The target is the endoribonuclease YbeY.

Target sequence: MREAARASLTAVGLADGHLAIALVEEERMRDLNATHRGVDRPTDVLSFPIDGAQPSAGPRELGDVVICPEHTADLEEAVVHGVLHLCGHDHERDDGEMLSLQRRVLRELRA

Starting minibinder sequence: GLQPVSVTARVRFGGVLRLVRYSQMRVPESDSDEEIEAYIRARLARKLEILRARGLDLVPADKESEAEIEIEIERN

Predicted complex (target, then binder):
């Protein structure tokens, strides 16, 4: 997980940013997804930005990537996906740019 | 003078594991591991407070004493 997070930050030019990865159980993820997205069921990953990509007065705290391992087939992919979301990417509103970046990051991480 | 340190923190509560890494922090060379750990614990508590305000309540404020926190310091 640490290498996947660092590779993602490097790819977006934020290698000096701090982030947290939170692993949660299915019940907790269901509660978070209901509160955060309005959907009463578990999901694989949620992102909670603090600073995101913006500079701050102190060390940059991008935020938390929250992952439910029981609903995640590829943990490294979930981490990369979550970090890109912390940085403001949105694969539902772009022309595949986020998913292309995610694929490139994973390919380089695994090479 | 100052020295670079990297810190990995693991916070466990109620089936939650929060992993945080602070890379290359500049701390006084005279700081003990205990002093660095105290700083990191205060920082963790502050970030949990911010996250609660943003809807992520991983460790409730009145239960922070029940969280297990493991801190690993790497001096470079």
């Amino acid at each position: 997980m640490r290498e996947a997070a660092r590779a993602s930050l490097t790819a977006v030019g934020l290698a000096d940013g701090h982030l947290a990865i939170a692993l949660v159980e299915e019940e907790r993820m269901r509660d978070l997804n209901a509160t955060h997205r309005g959907v009463d069921r578990p999901t694989d990953v949620l992102s909670f930005p603090i600073d995101g990509a913006q500079p701050s007065a102190g060390p940059r705290e991008l935020g938390d990537v929250v992952i439910c391992p029981e609903h995640t087939a590829d943990l490294e992919e979930a981490v990369v996906h979550g970090v890109l979301h912390l940085c403001g990417h949105d694969h539902e509103r772009d022309d595949g740019e986020m998913l292309s970046l995610q694929r490139r990051v994973l390919r380089e991480l695994r090479a | 003078g100052l020295q670079p340190v990297s810190v990995t923190a693991r916070v466990r509560f109620g089936g939650v594991l929060r992993l945080v890494r602070y890379s290359q922090m500049r701390v006084p060379e005279s700081d003990s591991d205990e002093e660095i750990e105290a700083y990191i614990r205060a920082r963790l508590a502050r970030k949990l407070e911010i996250l609660r305000a943003r809807g992520l309540d991983l460790v409730p404020a009145d239960k922070e004493s029940e969280a297990e926190i493991e801190i690993e310091i790497e001096r470079n």

All structures and outcomes described here are model predictions, and none has been tested in an experiment.

## Round 1: L51D

L51D put a charge in the binder's first helix, where the leucine had rested against target I50 and D64. Predicted affinity was much higher than for the starting design, and this variant became the reference, the design on which further mutations were made. D51 lay near the like-charged target D64, so its own contacts did not explain the gain. Elsewhere, binder L19 picked up contacts with target M1 and R2.

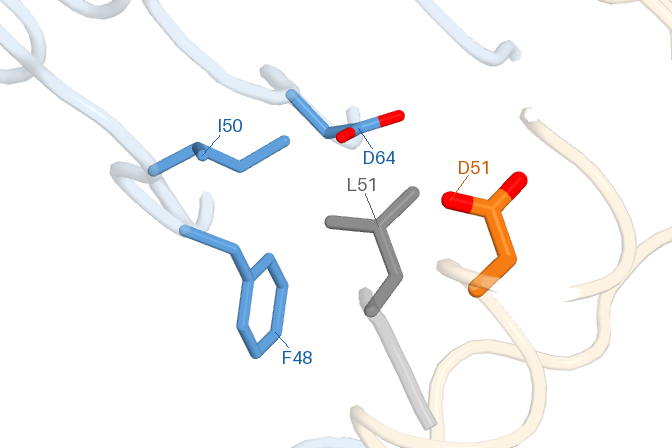
L51D with target F48, I50 and D64, showing the old side chain in gray, the new one in orange and target residues in blue. Here and below, any dashes link polar atoms that lie close in one sampled model; some don't hold up in repeat predictions, and the text doesn't count them.

## Round 2: R18L and R21L

R18L and R21L changed the binder's second strand. R18 had touched target A22 and formed a salt bridge with target D64, while R21 had sat near the positive target residues R2 and R6. The pair ranked better and was carried forward. L18 kept the A22 contact, and L21 packed against target R2 and L19. Relief of charge repulsion may have contributed, although neither mutation was tried alone.

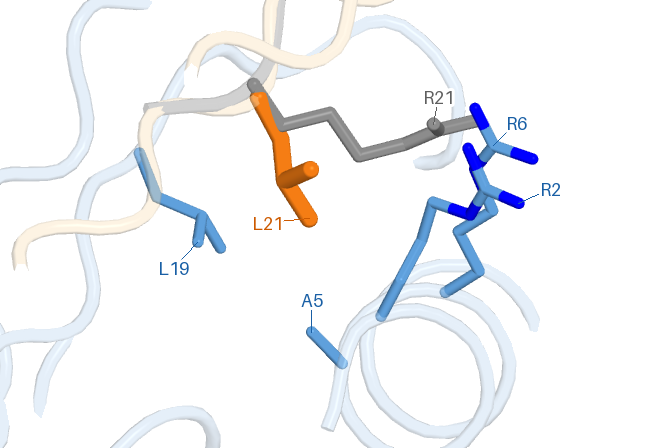
R21L beside target R2, A5, R6 and L19.

## Round 3: R54P

R54P replaced a helix arginine that had hydrogen-bonded to the target's F48 backbone, touched its I50 and paired with its D64. The modelled interaction got much weaker. P54 contacted target H36, and the binder shifted, changing its strand pairing with the target. Proline probably both strained the helix and removed an anchoring side chain.

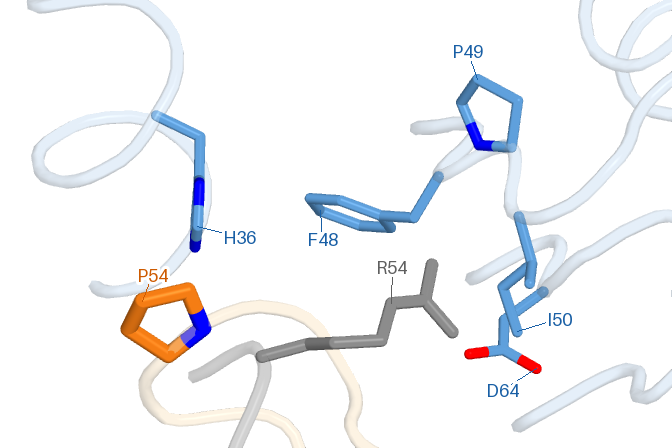
R54P with target H36, F48, P49, I50 and D64.

## Round 4: R43L

In the same helix, R43L removed a hydrogen bond to target H18 and a salt bridge to target E61. Predicted affinity hardly changed, and the reference stayed. L43 made no lasting target contact, suggesting that the arginine's polar bonds had added little net benefit.

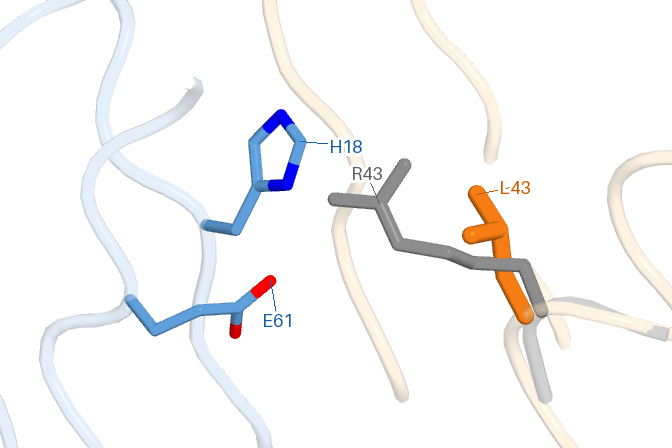
R43L near target H18 and E61.

## Round 5: L17M and S23I

L17M was combined with S23I. On the binder strand, L17 had packed against target L23 and shared a backbone hydrogen bond with it. In the following loop, S23 had touched target D16 and hydrogen-bonded to target A15, G17 and H18. This design was predicted to bind worse and was dropped. M17 only grazed target L23, I23 leaned on target H18, and the binder moved, possibly because that end of the strand had lost its grip.

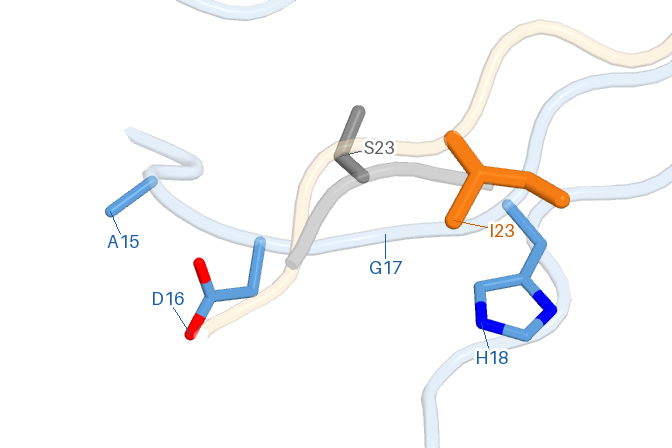
S23I alongside target A15, D16, G17 and H18.

## Round 6: S23I

S23I was next made alone, replacing the serine that had contacted target A15 through H18. The design ranked about level with the reference and was not kept. I23 formed a backbone hydrogen bond with target G17. Its tolerance here pointed to L17M, alone or in combination, as the problem in round 5.

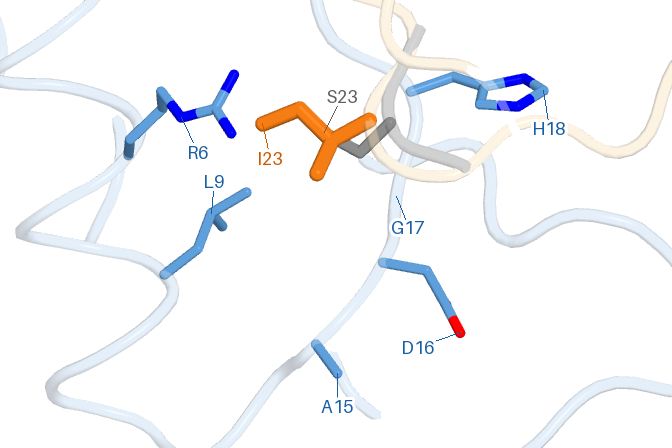
S23I with target R6, L9 and A15 through H18.

## Round 7: Q24V

Q24V changed a loop glutamine that had only brushed target P59. The modelled interaction was essentially unchanged, so glutamine remained. V24 contacted target D16, H18 and P59, but binder S23 lost its bond to H18, perhaps making this an even trade.

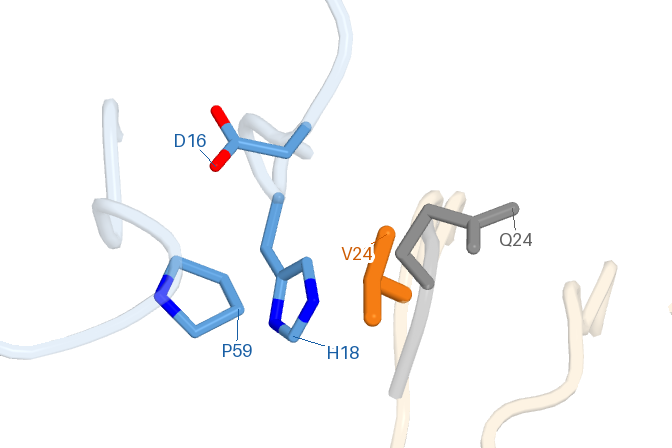
Q24V next to target D16, H18 and P59.

## Round 8: L17K and L18W

L17K and L18W replaced strand leucines that had lain against target L23 and A22, respectively. Together they were expected to hurt binding, and both were discarded. W18 still touched A22, while K17 kept the backbone bond to L23 but lost the packing. That lost hydrophobic contact was a plausible cause, though the tryptophan's bulk could also have mattered.

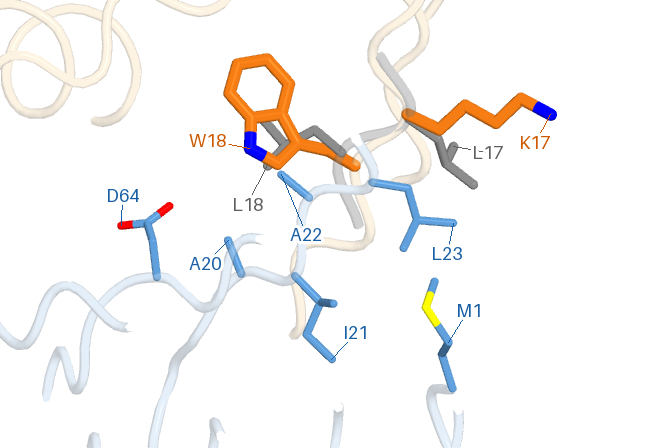
L17K and L18W with target M1, A20 through L23, and D64.

## Round 9: L19V and L56D

L19V shortened a strand residue that had touched target M1, R2 and I21, and L56D changed a loop residue that had rested on target F48 and D64. The variant ranked far worse than the reference. V19 kept its backbone bond to I21 but packed only against M1, while D56 lost F48 and brought negative charge near D64. Reduced packing, repulsion or both could have been responsible.

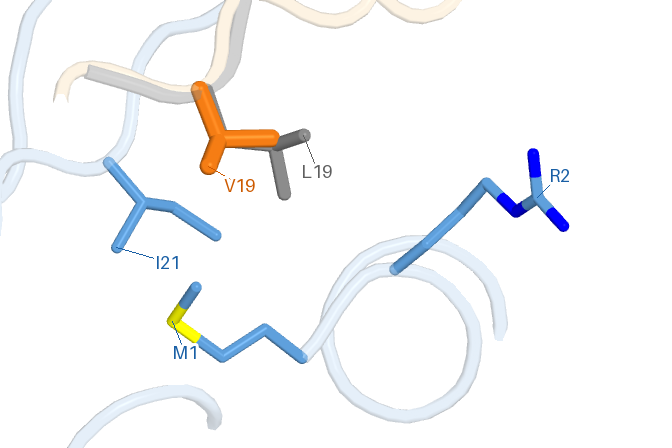
L19V beside target M1, R2 and I21.

## Round 10: L21I

L21I altered a leucine that had touched target R2 and L19 and paired with the latter's backbone. Predicted affinity stayed about the same, and leucine was retained. The isoleucine reproduced those contacts, so either hydrophobic shape seemed to fit.

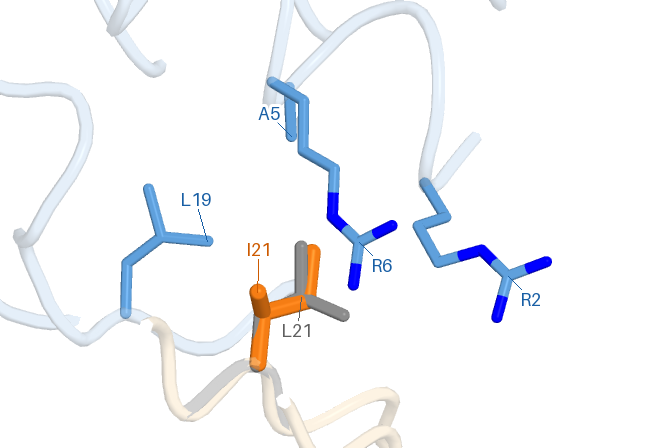
L21I with target R2, A5, R6 and L19.

## Round 11: D51R

D51R reversed the charge of the aspartate near target D64. The design was predicted to bind much worse and was set aside. R51 did form a salt bridge with D64, but binder K47 switched from D64 to target E61, and binder R43 lost its bridge to E61. Aspartate may have positioned the binder's nearby positive side chains in a way that neither leucine nor arginine could.

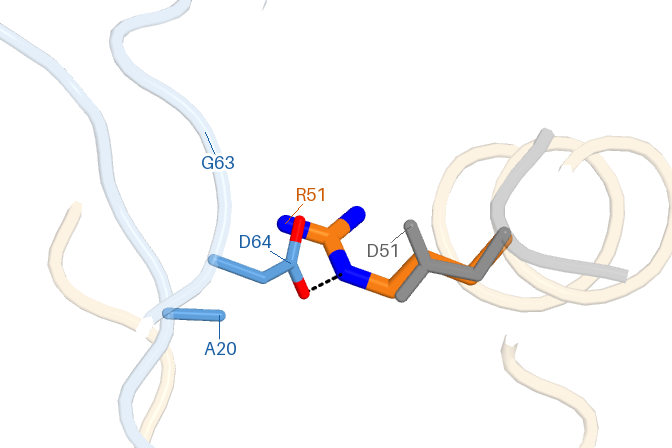
D51R near target A20, G63 and D64.

## Round 12: S23P and I50R

S23P replaced the loop serine beside target A15 through H18, and I50R replaced a binder helix residue that had no stable target contact in the reference. The modelled interaction got stronger, making this the new reference. P23 packed along target D16, G17 and H18 and kept a backbone bond to H18, while R50 reached target I50. Proline may have steadied the loop and arginine added contact surface, but their contributions were not separated.

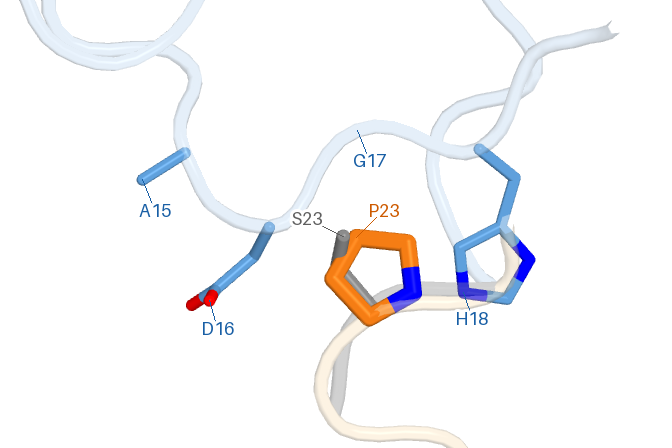
S23P alongside target A15, D16, G17 and H18.

## Round 13: S6D

S6D changed a serine on the binder's first strand that had no persistent contact with the target. It ranked about the same and was not adopted. D6 made no steady contact either, which probably explained the indifference.

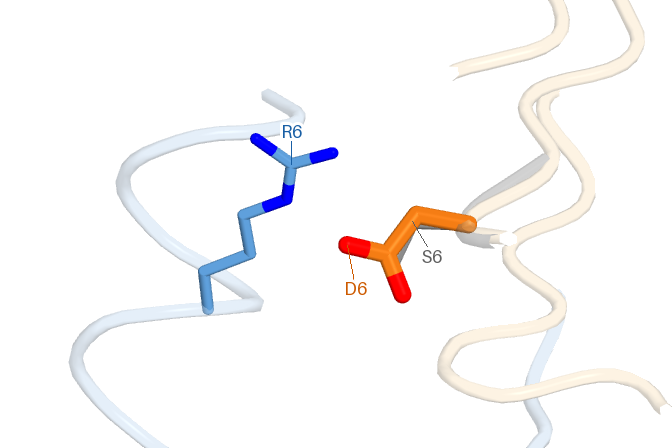
S6D with target R6.

## Round 14: P23E

P23E replaced the proline lying along target D16, G17 and H18. Predicted affinity was far lower, so proline stayed. E23 contacted only H18, and the strand pairing changed register. Since serine and isoleucine had also been accommodated here, negative charge near target D16 seemed a likelier culprit than loss of proline alone.

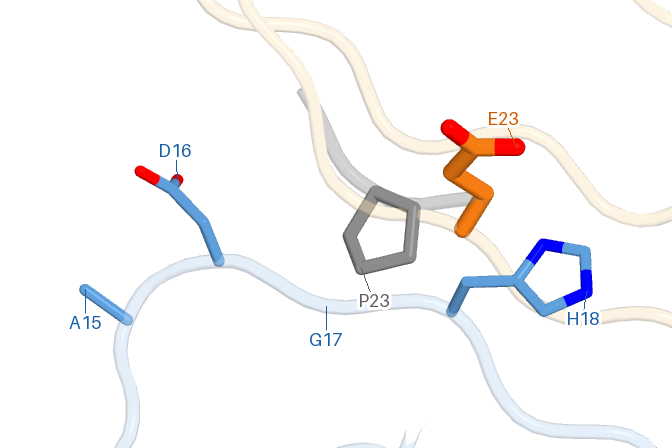
P23E beside target A15, D16, G17 and H18.

## Round 15: L18K

L18K put a positive charge where leucine had covered target A22. The design ranked worse, leaving the reference in place. K18 formed a salt bridge with target D64 but gave up A22, suggesting that nonpolar packing was worth more here than another charge pair.

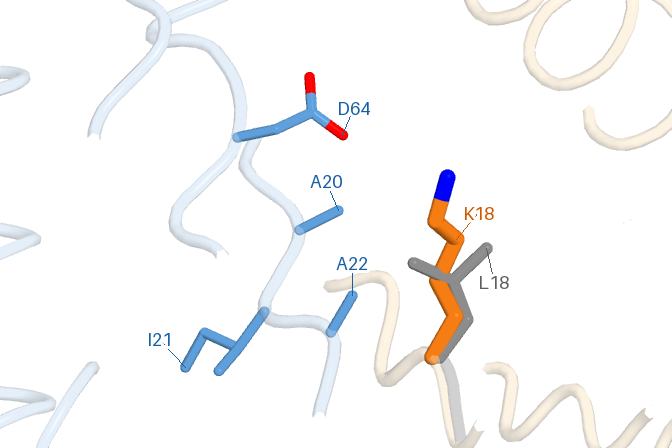
L18K with target A20, I21, A22 and D64.

## Round 16: K47W and G55H

K47W replaced the helix lysine paired with target D64, and G55H replaced a loop glycine whose backbone bonded to target H36. The pair was expected to hurt binding greatly and was rejected. W47 touched target A20 and hydrogen-bonded to D64, and H55 kept the H36 bond, but binder V16 and L17 lost their packing against target V24 and L23. The lost salt bridge or added bulk at either site may have unsettled the interface.

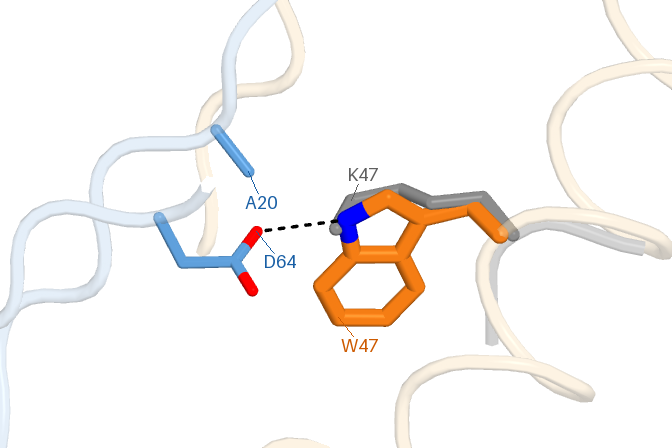
K47W next to target A20 and D64.

## The resulting design and what YbeY favors

The best design came from round 12. It carried R18L, R21L, S23P, I50R and L51D, ranked far better than the start, and had a confidently predicted interface.

Final sequence: GLQPVSVTARVRFGGVLLLVLYPQMRVPESDSDEEIEAYIRARLARKLERDRARGLDLVPADKESEAEIEIEIERN

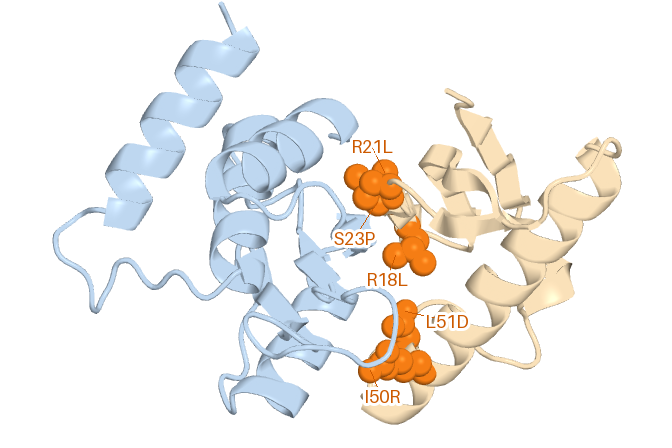
The final complex, with the target in pale blue, the binder in pale orange and side chains that differ from the start as orange spheres.

The predictions favor a binder strand whose positions 17, 19 and 21 pair with the backbone of target L23, I21 and L19. Nonpolar side chains suit this strand: leucine at 17, 18 and 19, and leucine or isoleucine at 21, near the target's arginines. The adjoining loop favors an uncharged residue at 23, with proline in the best design.

On the binder helix, the favored arrangement has K47 and R54 paired with target D64, aspartate at 51 and R50 against target I50, followed by a hydrophobic L56 on target F48. Support for positions 17, 19, 47, 50 and 56 comes only from contacts and paired mutations. The predictions argue against proline at 54, glutamate at 23, arginine at 51 and lysine at 18, even though the last two each add a salt bridge to target D64.